Scientist: What is the starting design, and how does it sit? The target is the proteinase inhibitor I42 chagasin domain-containing protein from a Chloroflexota bacterium, possibly just one domain of it.

Target: MATTPTAGFDVVITDTDRAVTVKSGQRIELVLHAKPGMSDWSGVNVDDYTVLRAVPTGIMAARGVTIAGYEAARPGTATIRATATPNCSPGAACPAFAMIFEVQVTVV

Starting minibinder: MKVRQIYKNGDVIDTDFNKYDPDYIILNRKPLDEPNGYYTEVDDDGSYELVAIRPSPDGSGSILQIYRRR

In silico complex, binder last:
Amino acid sequence: MATTPTAGFDVVITDTDRAVTVKSGQRIELVLHAKPGMSDWSGVNVDDYTVLRAVPTGIMAARGVTIAGYEAARPGTATIRATATPNCSPGAACPAFAMIFEVQVTVV
Amino acid sequence: MKVRQIYKNGDVIDTDFNKYDPDYIILNRKPLDEPNGYYTEVDDDGSYELVAIRPSPDGSGSILQIYRRR
């Protein structure tokens, strides 16, 4: 479901987007796919929930997929972020890093 | 950007961040003289830039190095 939003959403944002522009009133579906060897994207947050209001998606995400919904509630900019870390077996050497997804959303 | 982490027991972990293409990479660099320390090599191909260095909030003596996609 790379570029087609689920019914009830106007725009989809994926892990390849860095900056997007939407119109006030549009509903946004965020769809993030876990990278090989990495956790699901988690800790999804927005730095200004007055610009992007959280809305339910009505969809149970599959393993390896993180979904969040927003409505563009007010003109301005907001940044969506999420985090992933390596999946490691107990007792195995584990790489010591985290990855951040970030997209800047401009509402006009 | 590629990163190699070399542990005291001889384990080597290589990570090629070009395969993940994240917006930021946070490396936790633990000094080799710590109990679970490891050596870190960064192969800087210009795809990421170091934008911050700060102590880890867990108080372990680790240093976080934050790289941002150029």

Colleague: All structures and binding outcomes here are computed, not measured. The binder's third strand pairs with the target, with backbone hydrogen bonds from D23 and Y24 to target I100, I26 to A98, and N28 to A96. Binder Q5, Y7 and I13 meet the target's A93 to A96 loop, while T15, F17, Y20 and P22 cover the area around target F97 and M99.

Scientist: What's the predicted binding outcome of Y20L?

Colleague: An improvement, so it becomes the parent sequence. In this binder loop, tyrosine lies against target K35, M38 and M99 and hydrogen-bonds to the P36 backbone. Leucine gives up that bond, makes a backbone hydrogen bond to K35, keeps M38 and M99, and reaches F97. Binder I26 gains side-chain contact with A98, though F17 loses M99. A compact, branched side chain probably fits this greasy patch better.

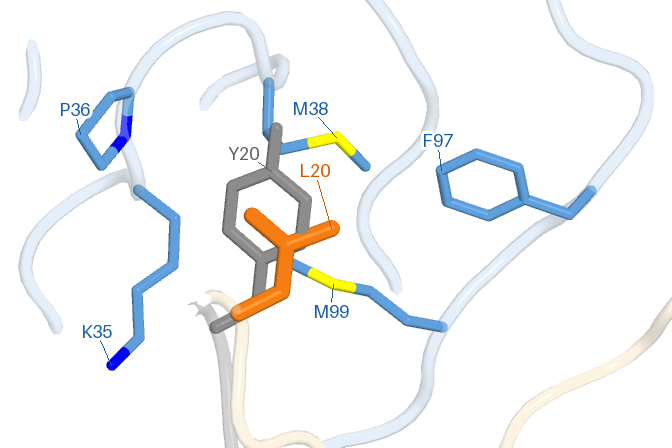
Y20L beside target K35, P36, M38, F97 and M99, with the old side chain gray, the new one orange and the target's residues blue. Dashes in these pictures mark polar contacts in a single prediction; the description keeps to bonds found in a majority of the models.

Scientist: Might the Y7W, D58S variant be expected to bind the target more poorly?

Colleague: No; it should bind better, and both mutations carry forward. On the first strand, tryptophan trades the tyrosine's hydrogen bond to the target C94 backbone for broad contact with A93 and C94. Loop position 58 has no lasting target contact either way. The larger ring is a plausible cause, but neither mutation appears alone.

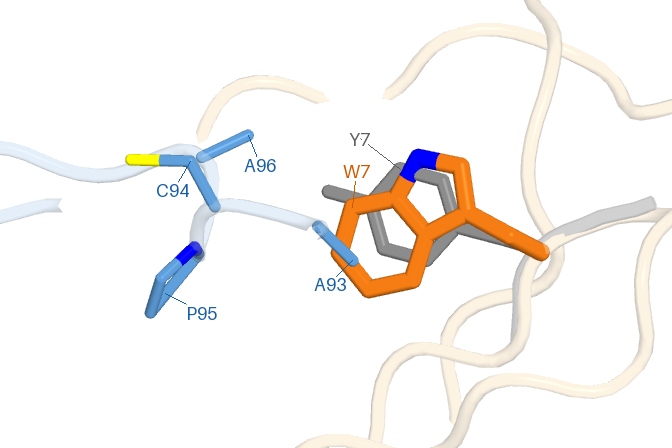
Y7W beside target A93, C94, P95 and A96.

Scientist: Is the D23V variant predicted to be a stronger binder?

Colleague: No, it should bind about as well, so the parent sequence stays. The aspartate forms a salt bridge with target R18, touches F101 and hydrogen-bonds to the E102 backbone. Valine loses these, but rests against R18 and E102 and keeps the backbone pairing with I100. The acid appears dispensable.

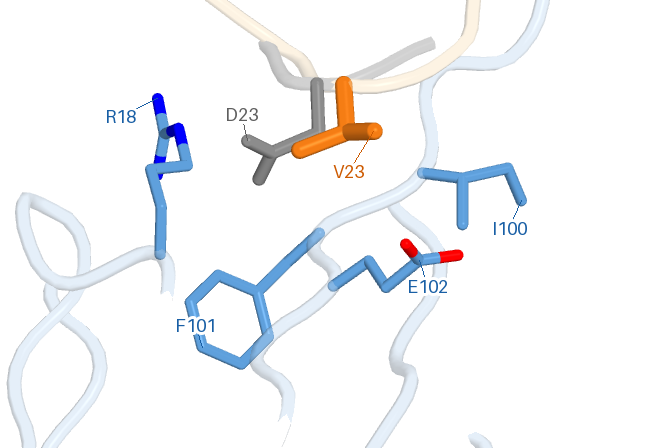
D23V beside target R18, I100, F101 and E102.

Scientist: What do the predictions give for I13M with P22V?

Colleague: A large reduction. In the parent sequence, I13 on the second strand lies against target A93, C94 and P95, and loop residue P22 against M99. The variant has no reliable placement, so its contacts are unknown. Losing either the branched shape or the proline's rigidity could be responsible.

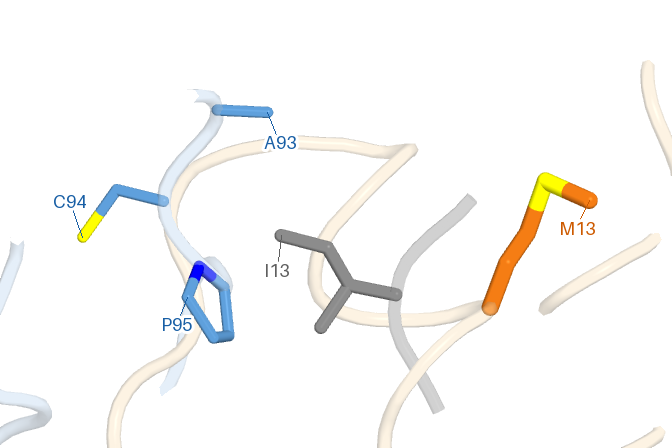
I13M near target A93, C94 and P95, with the variant laid onto the earlier design's pose.

Scientist: Might Q5R be expected to bind more poorly?

Colleague: Yes, poorer binding is expected. This first-strand glutamine hydrogen-bonds to the target A96 backbone and nestles against that residue. Arginine keeps only the bond. Binder Y38 also loses A96, D11 loses A93, and L20 loses its bond to K35. A long, charged side chain may sit awkwardly against this small, uncharged loop.

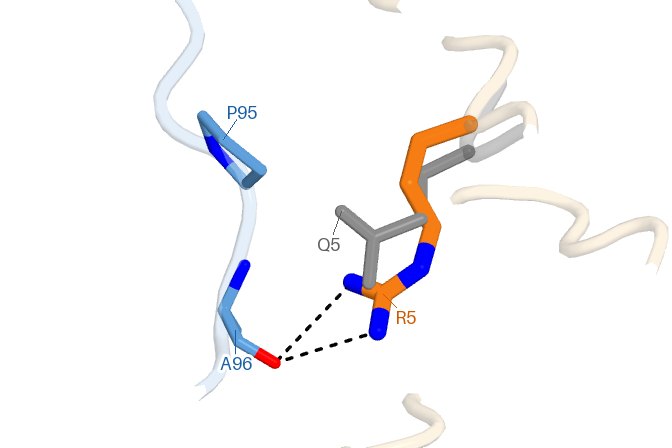
Q5R beside target P95 and A96.

Scientist: Is the F17M, N28H, R69V variant stronger in the predictions?

Colleague: No, it's predicted to be weaker. Methionine still touches target F97, histidine keeps the pairing and contact with A96, and valine still meets R18 while removing a positive charge beside it. Binder I26 loses side-chain contact with A98. Any relief of repulsion seems outweighed, but the cost can't be assigned to one mutation.

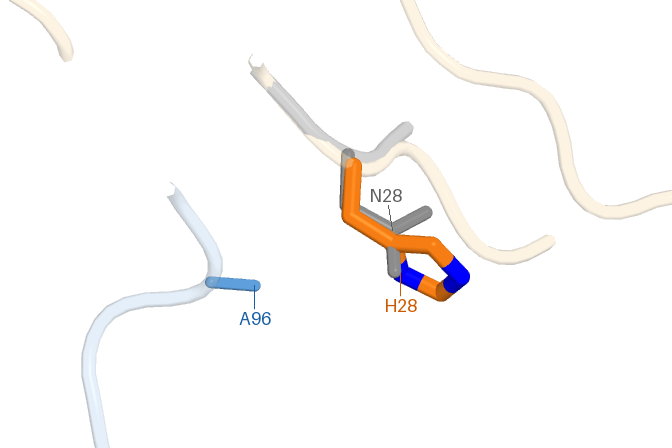
N28H beside target A96.

Scientist: What's the expected outcome of I13V, D23A and N28M together?

Colleague: An improvement, giving a new parent sequence. Valine keeps target A93 and P95 but leaves C94. Alanine retains the I100 pairing and touches E102, giving up F101, the R18 salt bridge and the bond to E102. Methionine holds A96 as asparagine does. A less polar strand may suit this largely nonpolar edge, but the contacts don't explain the gain or single out a mutation.

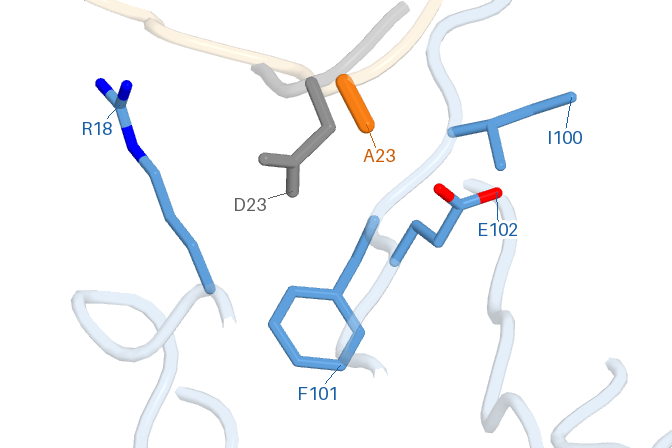
D23A beside target R18, I100, F101 and E102.

Scientist: Might L27N be expected to weaken binding?

Colleague: Yes, it should bind more poorly. Both side chains only graze target A96 and F97, so the contacts offer no explanation. Leucine may help support the pairing strand, a job for which polar asparagine is less suited.

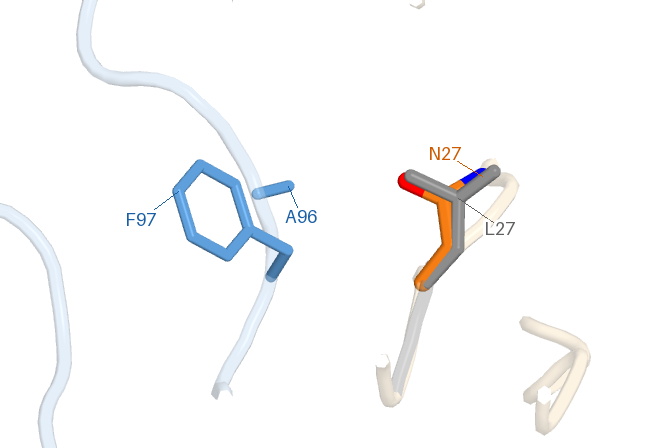
L27N near target A96 and F97.

Scientist: Is the Q5L, D21S, I26T variant modelled as a stronger binder?

Colleague: No, as a far weaker one, with no dependable bound arrangement. Leucine cannot make the Q5 side-chain bond to target A96, serine removes the charge that loop residue D21 now pairs with R18, and threonine puts a hydroxyl where I26 covers A98 and I100. Any of these could matter.

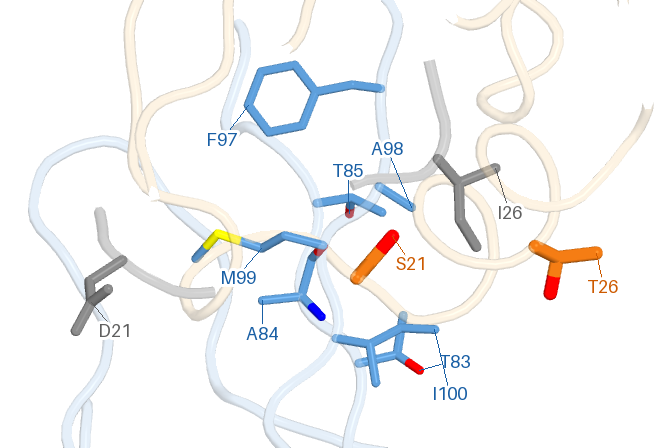
I26T and D21S near target T83 to T85 and F97 to I100, with the variant laid onto the earlier design's pose.

Scientist: What's the predicted result of I25V, I26T and L27K?

Colleague: A large reduction, and the binder's position is again uncertain. In the parent sequence, I25 and L27 only brush the target, while I26 pairs with A98 and lies over A98 and I100. The mutations make the middle of the pairing strand less hydrophobic. Sharing I26T with the previous design makes that mutation a suspect, without isolating it.

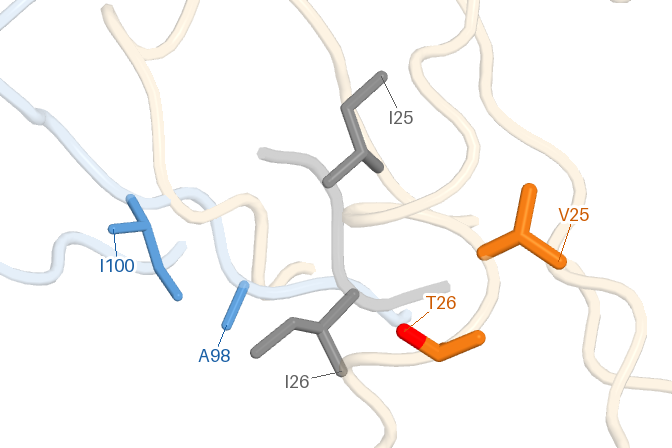
I26T and I25V near target A98 and I100, with the variant laid onto the earlier design's pose.

Scientist: Might the Y24I variant be expected to bind more poorly?

Colleague: No; binding should be similar, and the parent sequence stands. Isoleucine keeps both the backbone bond and side-chain contact with target I100, while binder R68 gains a salt bridge to E102. The aromatic ring seems unnecessary at this strand position.

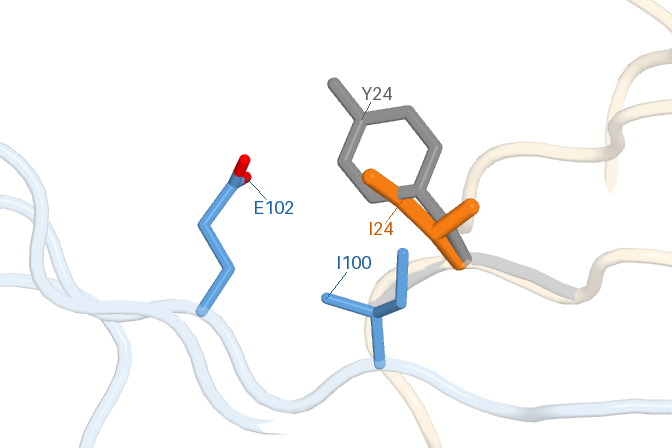
Y24I beside target I100 and E102.

Scientist: Is M28W with Y38L predicted to bind more strongly?

Colleague: No, more weakly. Tryptophan keeps the pairing with target A96 and spreads onto F97 and A98, but leucine in the loop at 38 scarcely reaches A96, which tyrosine covers. Either the added bulk or the lost ring could be the cost. Touching more target residues is no guarantee of a gain.

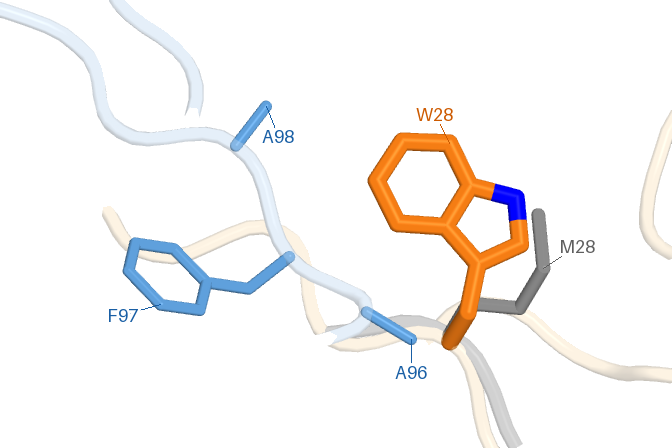
M28W beside target A96, F97 and A98.

Scientist: What's the computed outcome of L20F?

Colleague: A reduction. Phenylalanine keeps target K35, M38 and M99 but loses F97. Binder F17 regains M99 and I26 loses side-chain contact with A98, much as with the original tyrosine. That suggests the ring's shape, more than tyrosine's hydroxyl, fits poorly here.

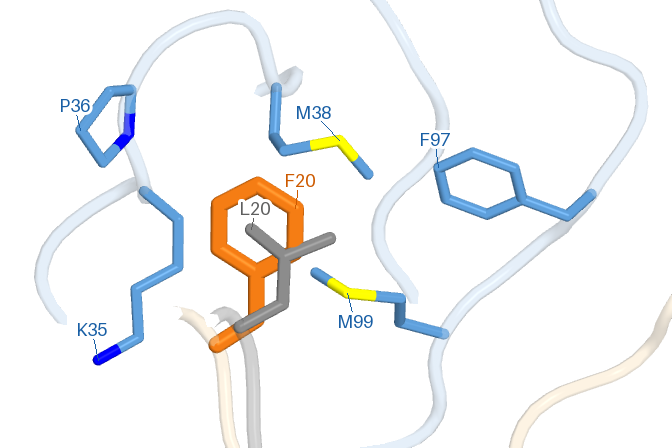
L20F beside target K35, P36, M38, F97 and M99.

Scientist: Might F17K be expected to bind more poorly?

Colleague: Yes, much poorer binding is expected. Lysine still reaches target F97 from this loop, but I26 again loses side-chain contact with A98. A flexible, charged chain is probably a poor substitute for an aromatic ring against F97.

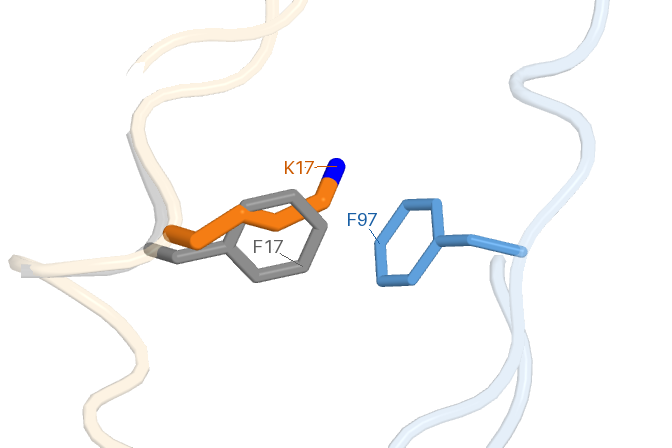
F17K beside target F97.

Scientist: Is the I25E variant a stronger binder in the predictions?

Colleague: No, it should be far weaker. Isoleucine only skims target A98, and glutamate only skims M99, yet the whole binder shifts. W7 loses target C94, and L20 loses K35 and M38. I infer that I25 helps hold the binding surface in shape, and that a charge there disturbs it.

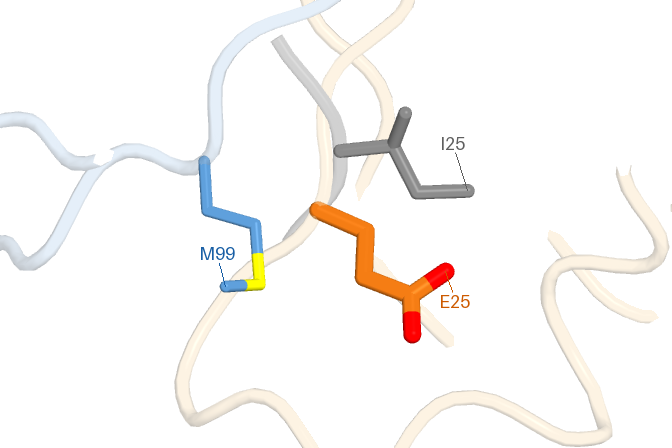
I25E near target M99, with the old binder laid onto the new pose.

Scientist: What's the predicted outcome of Q5N, F17G and R69E?

Colleague: A large reduction, with no trustworthy placement on the target. Asparagine shortens the side chain that bonds to target A96, and glycine removes the ring against F97. Glutamate could in principle attract R18, but any benefit is hidden by the combination.

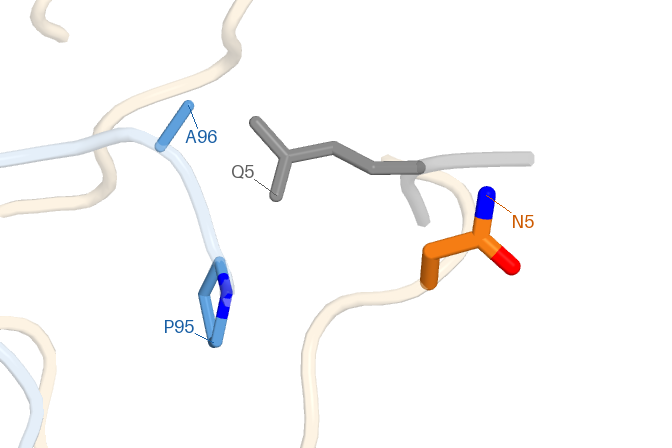
Q5N near target P95 and A96, with the variant laid onto the earlier design's pose.

Scientist: Might the F17L, L20M, L27A variant be expected to bind more poorly?

Colleague: Yes, it should be much worse. L17 still touches target F97, while M20 keeps K35, M38 and M99 but loses F97. Position 27 stays marginal. Binder D11 loses A93, and I26 loses side-chain contact with A98. All the replacements are nonpolar, so size and shape probably matter too, though their separate effects are unknown.

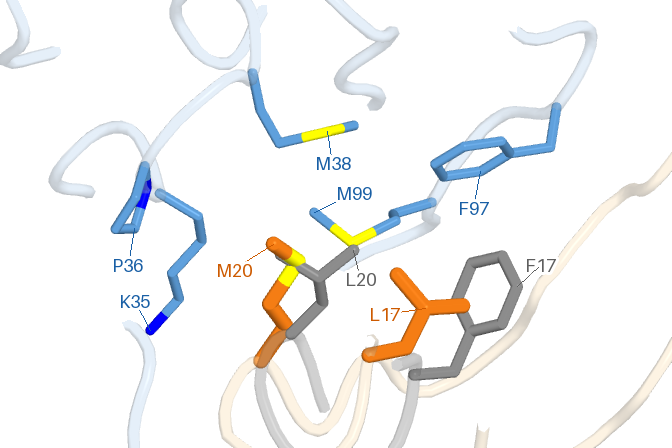
L20M and F17L beside target K35, P36, M38, F97 and M99.

Scientist: Is the L20F, A23S, Y24I variant predicted to be stronger?

Colleague: No, it's a weaker binder by prediction. Serine adds contact with target F101 and a bond to the E102 backbone, I24 keeps I100, and binder R68 bridges to E102. But F20 again misses F97, and I26 loses side-chain contact with A98. Since L20F alone is unfavorable and Y24I alone is neutral, L20F is the likeliest cause.

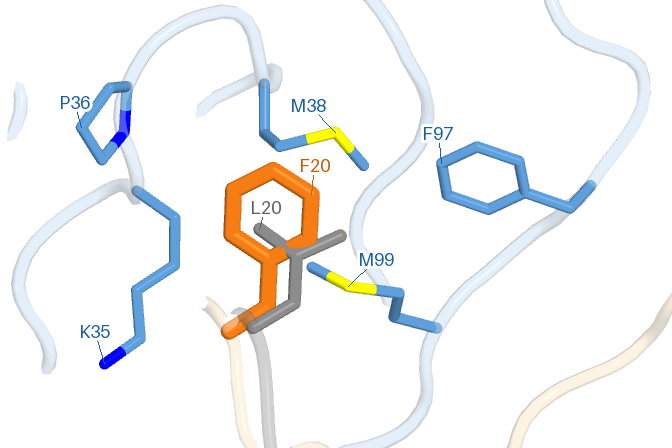
L20F beside target K35, P36, M38, F97 and M99.

Scientist: What's the expected binding outcome of D11N?

Colleague: No meaningful shift, so it isn't carried forward. On the second strand, both side chains rest against target A93. Alanine offers no charge to pair with, which may be why the neutral amide does as well.

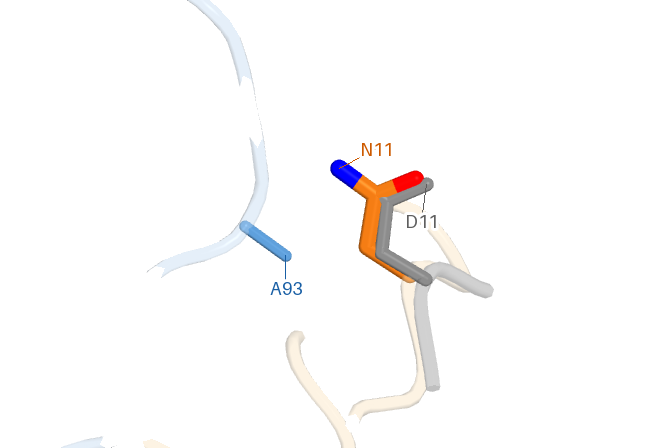
D11N beside target A93.

Scientist: Which design comes out best overall?

Colleague: The one carrying Y7W, I13V, Y20L, D23A, N28M and D58S. It is predicted to bind far better than the starting design, with a confidently modelled interface.

Final design: MKVRQIWKNGDVVDTDFNKLDPAYIILMRKPLDEPNGYYTEVDDDGSYELVAIRPSPSGSGSILQIYRRR

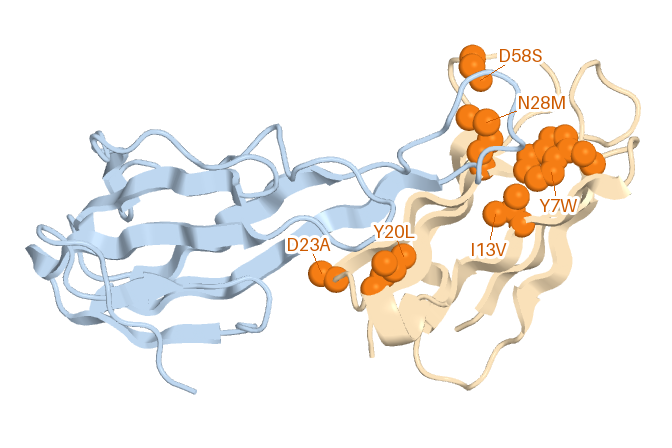
The whole final complex, with the target pale blue, the binder pale orange and the side chains that differ from the start as orange spheres.

Scientist: So what does this target want from a binder?

Colleague: The predictions favor a largely hydrophobic strand, binder positions 23 to 28, pairing with target A96, A98 and I100. The best design has alanine at 23, isoleucine at 26 and methionine at 28, while 24 accepts tyrosine or isoleucine. Beside that strand, they favor leucine at 20 reaching target M38, F97 and M99, and phenylalanine at 17 against F97. At the target's A93 to A96 loop they favor glutamine at 5, with W7, V13 and Y38 supplying further cover, although those three are never changed alone.

They disfavor tyrosine or phenylalanine at 20, positive charges at 5 and 17, and polar replacements at 25 and 27, even though those two hardly meet the target. The acids at 11 and 23 look optional, and extra polar contacts near target R18 and E102 bring no evident gain in predicted binding.